Biochemist: The target is an MmcQ-like protein from Siphonobacter: MAVRYDTVRSLALEYPHVTEGLAYGTPSLHLGRKLLGRLQEDGQTLAIKLNPEERETYLEQAPDTFFLTDHYRNHPVILVDLTLVRLEDVELLLEKAWRFLASARQVKAYGQRVGKQ

The starting minibinder is: MRLAALRNLSDAEIERGLAEVIREFVEVFRGDHDPARIQELQREILALAAGSSGKARFYELMRRVYRREAERYAGEPELMEWVADQVFF

Predicted structure:
Amino acid sequence: MAVRYDTVRSLALEYPHVTEGLAYGTPSLHLGRKLLGRLQEDGQTLAIKLNPEERETYLEQAPDTFFLTDHYRNHPVILVDLTLVRLEDVELLLEKAWRFLASARQVKAYGQRVGKQ
Amino acid sequence: MRLAALRNLSDAEIERGLAEVIREFVEVFRGDHDPARIQELQREILALAAGSSGKARFYELMRRVYRREAERYAGEPELMEWVADQVFF
């Protein structure tokens, strides 16, 4: 059921141009200079970029696992409880985050490389 | 730094500090994106938060200051998106 941050990091780093850094003393993931996600100070909550239109589905269908605070409401971000999230959902969120931030050229190159769009 | 002992900052002091930090993040974006400088600015934000009356009030002040500073850089959306990532995430 739960997903470790080490797993999130390993999956994220397989995407083109993704690197790991630090933000406020905790790990952060970047696509180039853009923030893709960061682990919060509790070591258990992942903040990750997500198209706001897609975010509403997660909040409605799995509010125990996916949530927001007022702090993030106006930003394209969702909070994820890593102690409850399924691995399949992390995999999907990482792809959505990457595609949300990537340039059209990067998405095209990625689709040709892996045979998907 | 005497954060726990004597640092109760007024809202005005916090807003001035946050405006200065945001402007320094702008300089980092325009420069070399030095990781050490970014981490230093993050520590300044944490110090301002520790001096505030609470986490919720601090984030309210941050949102107010960010909105005001964003007007100064209205023609530079990539810059202000990057700054938002630094101060909100």

Structural biologist: All structures and binding effects here are computed, and would need confirming by experiment.

Biochemist: The first candidate combines L46Y and W82D. Binder L46, in helix 2, rests against target Y24, while W82, in helix 4, grazes target R33. What happens?

Structural biologist: Computed binding goes down. The tyrosine keeps the packing and hydrogen-bonds to target E41 and the Y24 backbone, while the aspartate only brushes target K34. Either substitution could be responsible, and we keep neither.

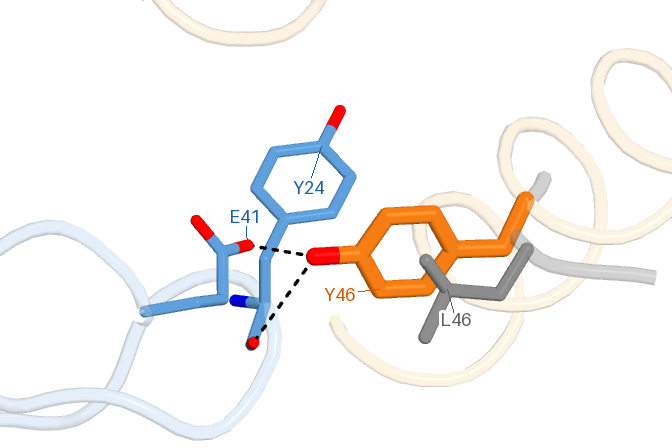
L46Y near target Y24 and E41, with the old side chain gray, the new one orange and target residues blue. In every panel, a dashed line is a polar contact in that particular model; a bond that most other predictions lack is treated as absent in the text.

Biochemist: What about Q86D? This helix 4 residue hydrogen-bonds through its backbone to target Y24.

Structural biologist: It lowers computed binding. The backbone bond survives and new contacts appear elsewhere, so the contacts don't explain the drop.

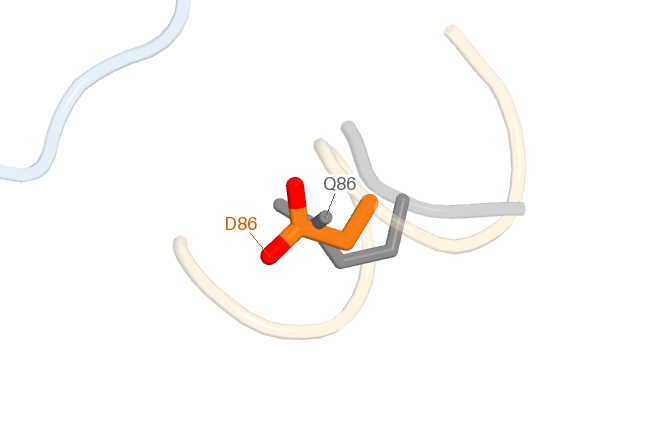
Q86D, with no target residue close enough to draw.

Biochemist: Binder F88, in the tail, lies against target H71 and H75, with a backbone hydrogen bond to H71. And F88M?

Structural biologist: Computed binding holds about steady. Methionine keeps both H71 interactions but leaves H75, suggesting the ring is dispensable. The starting design stays.

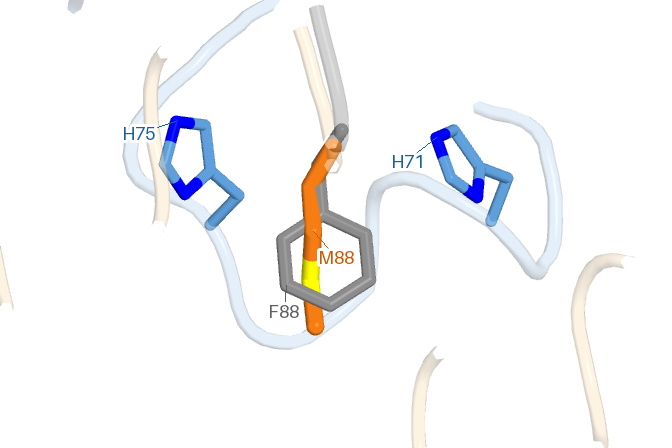
F88M beside target H71 and H75.

Biochemist: I45E and L46K replace two helix 2 residues that touch target Y24. How do they fare?

Structural biologist: Computed binding goes down sharply, with no reliable docking arrangement. Two charges probably make a poor substitute for the hydrophobic surface against that ring.

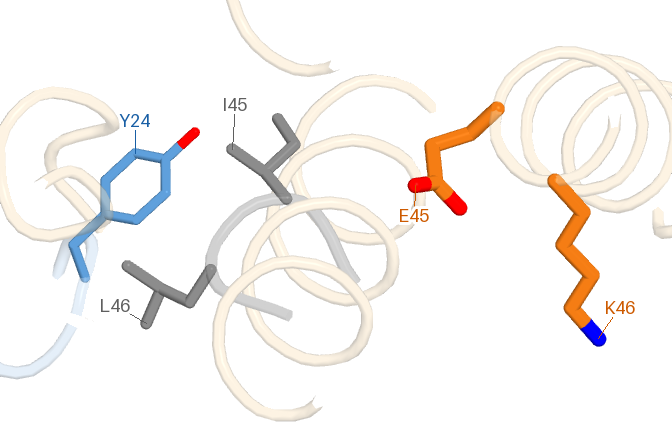
I45E and L46K laid onto the earlier design's pose, by target Y24.

Biochemist: And L46F alone, at that same contact with target Y24?

Structural biologist: Down goes computed binding. Phenylalanine finds no lasting contact with the target, so leucine's shape seems to matter as well as its hydrophobicity.

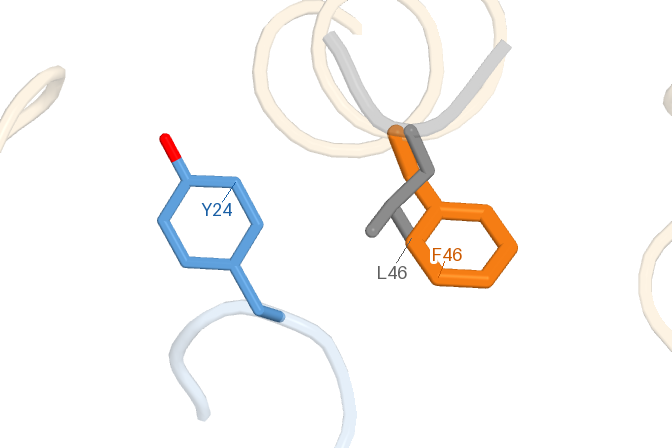
L46F near target Y24.

Biochemist: Binder Q42, in helix 2, touches target A23 and Y24 and hydrogen-bonds to the Y24 backbone. What does Q42M do?

Structural biologist: It brings computed binding down. Methionine preserves the packing but has no amide to make the hydrogen bond, which is the likely cost.

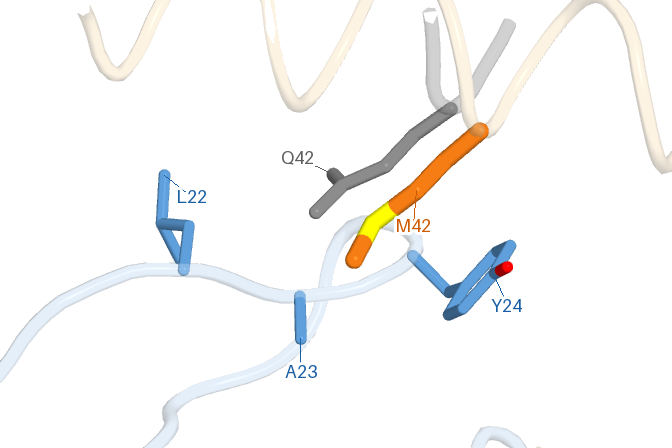
Q42M with target L22, A23 and Y24.

Biochemist: Binder D85, in helix 4, sits against target L35 and forms a salt bridge with K49. How about D85E?

Structural biologist: There is a large fall in computed binding, and the binder's placement becomes uncertain. The charge is unchanged, so the extra methylene probably puts the carboxylate in the wrong place.

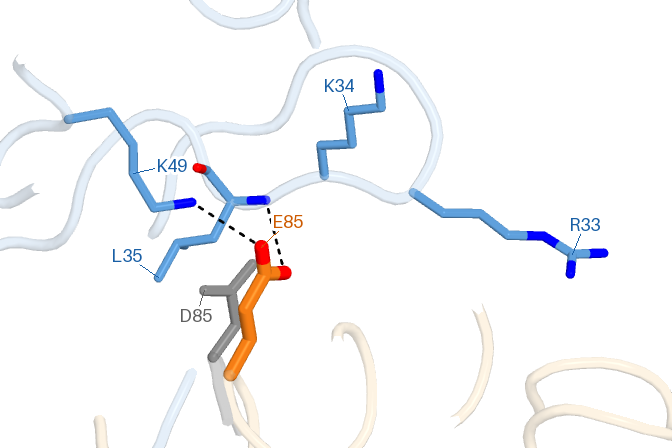
D85E with target R33, K34, L35 and K49.

Biochemist: Q42R with L46M changes both the glutamine bonded to target Y24 and the leucine resting on it. The result?

Structural biologist: Computed binding goes down, and no dependable pose emerges. Longer side chains may fit poorly around Y24, though their effects can't be separated.

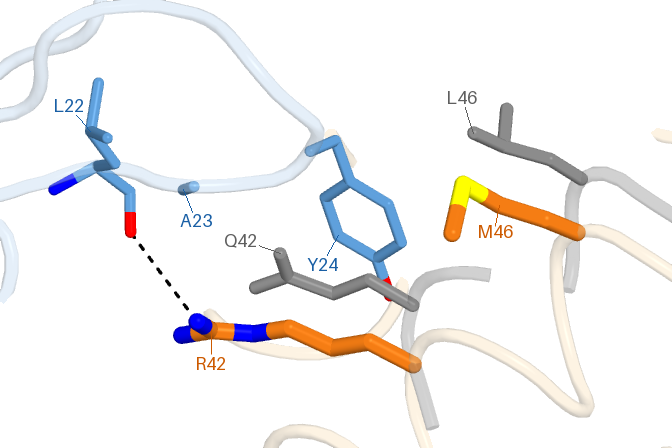
Q42R and L46M near target L22, A23 and Y24.

Biochemist: Binder V87, in helix 4, only skims target Y24. What comes of V87W?

Structural biologist: Computed binding goes up, making this the best design so far. The tryptophan itself just grazes target H71. Binder W82 now leans on target R33, and D85 hydrogen-bonds to the target L35 backbone, while F88 and F89 lose backbone bonds to target H71 and R38, respectively. The benefit may come indirectly, from resettling this end of the binder.

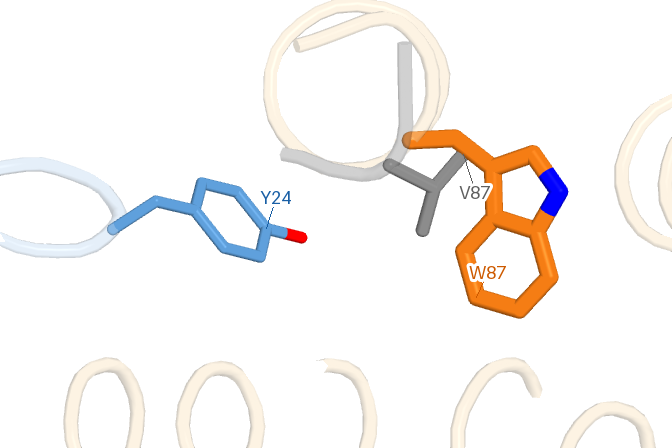
V87W near target Y24.

Biochemist: In that design, the terminal F89 touches target Y24, and its backbone bonds to target H71 and Y72. And F89M?

Structural biologist: Computed binding hardly moves. Methionine touches target A23, Y24, L35 and R38, with backbone bonds to R38 and Y72, but binder W82 leaves target R33. Gains and losses may cancel, and F89 stays.

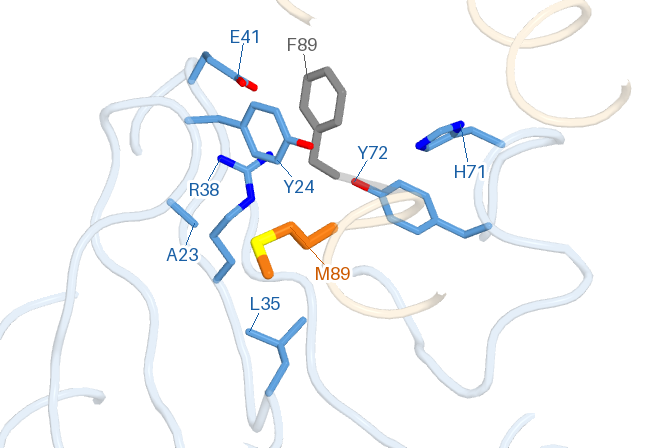
F89M among target A23, Y24, L35, R38, E41, H71 and Y72.

Biochemist: What about F88M with W87 present? Here F88 rests on target H71 and H75.

Structural biologist: This time computed binding goes up, and we carry it forward. Methionine nestles against target L35, Y72, H75 and V77, and binder W87 gains a backbone bond to target H71. The flexible chain seems to suit this largely hydrophobic patch, but it was neutral beside V87, so its value apparently depends on its neighbour.

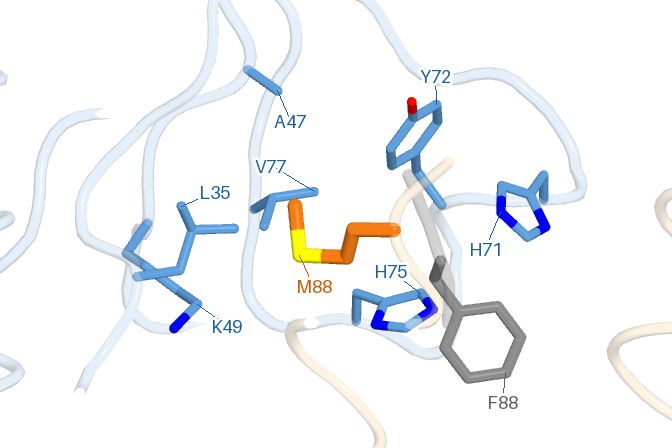
F88M among target L35, A47, K49, H71, Y72, H75 and V77.

Biochemist: Now I45M with D85S. Binder I45 touches target Y24, while D85 pairs with target K49, touches L35 and bonds to its backbone.

Structural biologist: Computed binding goes down steeply, leaving no trustworthy pose. Serine cannot form the salt bridge, which would fit the sensitivity seen with D85E, but I45M may contribute too.

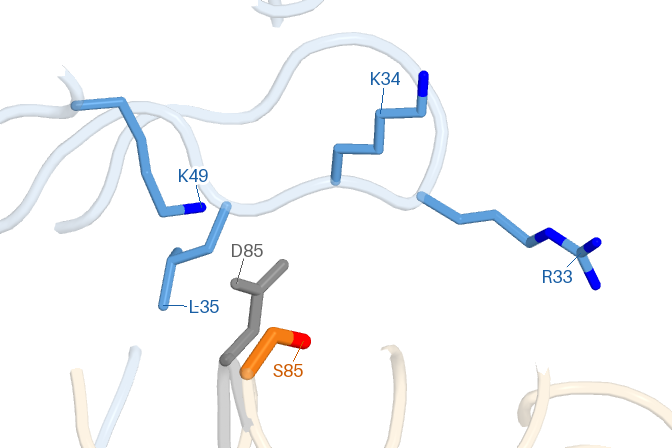
D85S with target R33, K34, L35 and K49.

Biochemist: Binder R63, in helix 3, scarcely reaches target D70 and H71. Does R63H change anything?

Structural biologist: Computed binding is essentially unchanged. Histidine touches and hydrogen-bonds to target N74, but that bond may merely replace one to water. We keep R63.

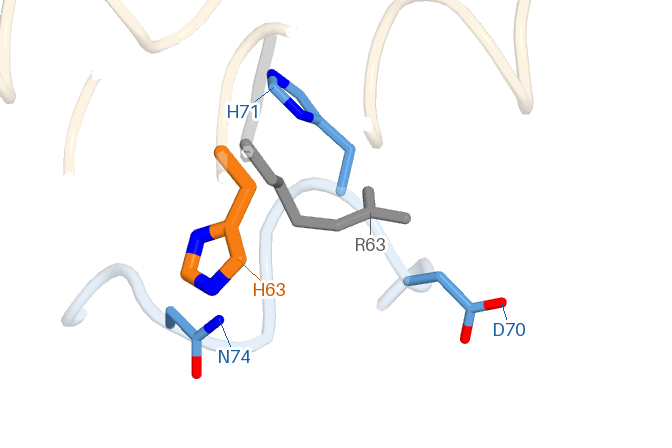
R63H near target D70, H71 and N74.

Biochemist: Consider H33F with F89M. Binder H33, in a loop, touches and hydrogen-bonds to target R33. F89 lies on target Y24, with a backbone bond to Y72.

Structural biologist: Together they send computed binding up, and both join the best design so far. F33 gives up the hydrogen bond but stays against R33, perhaps because an aromatic face suits arginine's flat, charged group. M89 retains the same contacts. F89M was neutral earlier, but in a different background, so neither substitution can take sole credit.

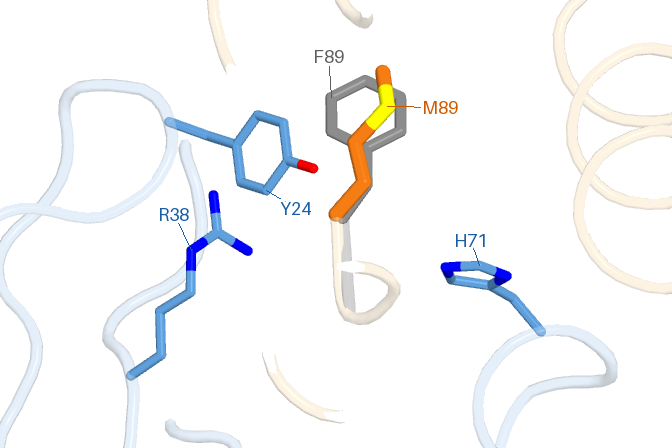
F89M with target Y24, R38 and H71.

Biochemist: And Q42L with W87H? Binder Q42 touches target Y24 and bonds to its backbone, while the W87 backbone bonds to target H71.

Structural biologist: The pair takes computed binding far down, and the docking becomes unclear. Leucine lacks the amide and histidine lacks tryptophan's bulk, and either loss could matter.

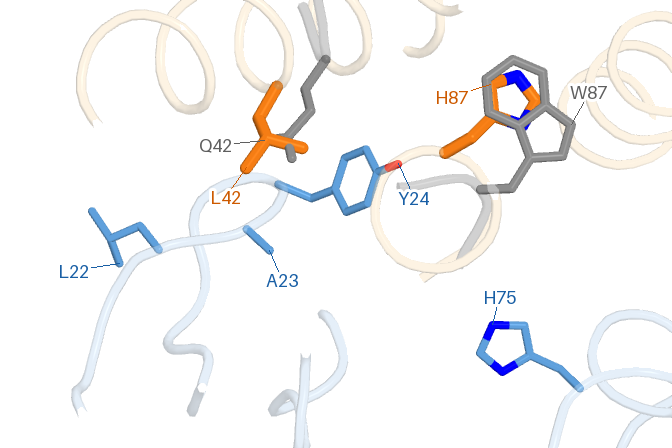
Q42L and W87H near target L22, A23, Y24 and H75.

Biochemist: Binder A84, in helix 4, makes only slight contact with target H75. What about A84V?

Structural biologist: Computed binding goes down. Valine still just skims H75. Despite some new contacts nearby, binder M88 loses target L35 and Y72, and W87 loses its bond to target H71. The branched side chain may nudge the tail out of place.

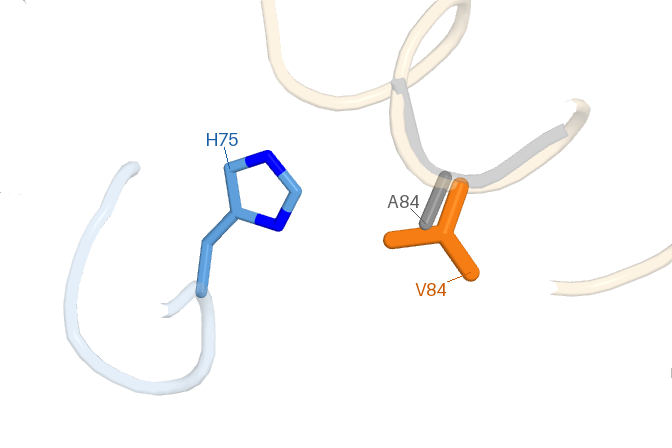
A84V beside target H75.

Biochemist: Which design is best overall?

Structural biologist: The one carrying H33F, V87W, F88M and F89M, with computed binding far above the start and a confidently predicted interface: MRLAALRNLSDAEIERGLAEVIREFVEVFRGDFDPARIQELQREILALAAGSSGKARFYELMRRVYRREAERYAGEPELMEWVADQWMM

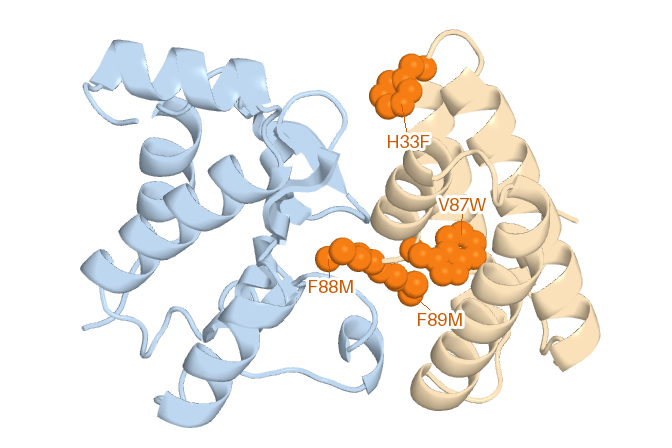
The final complex, with the target pale blue, the binder pale orange and side chains that differ from the start as orange spheres.

Biochemist: So what does this target want from a binder?

Structural biologist: The predictions favor surrounding target Y24 with hydrophobic I45 and L46, plus Q42, whose amide bonds to its backbone. They favor a short acidic side chain, D85, against target K49 and L35, and bulky W87 beside flexible M88, which fits among target L35, Y72, H75 and V77. Aromatics complete the interface, with F33 and W82 on target R33 and Y59 on target H71, although Y59 is never varied. Position 89 tolerates phenylalanine or methionine.

The predictions argue against charging positions 45 and 46 together, putting rings at 46, or replacing Q42 or D85, even with similar residues. They also prefer glutamine to aspartate at 86, and alanine to valine at 84.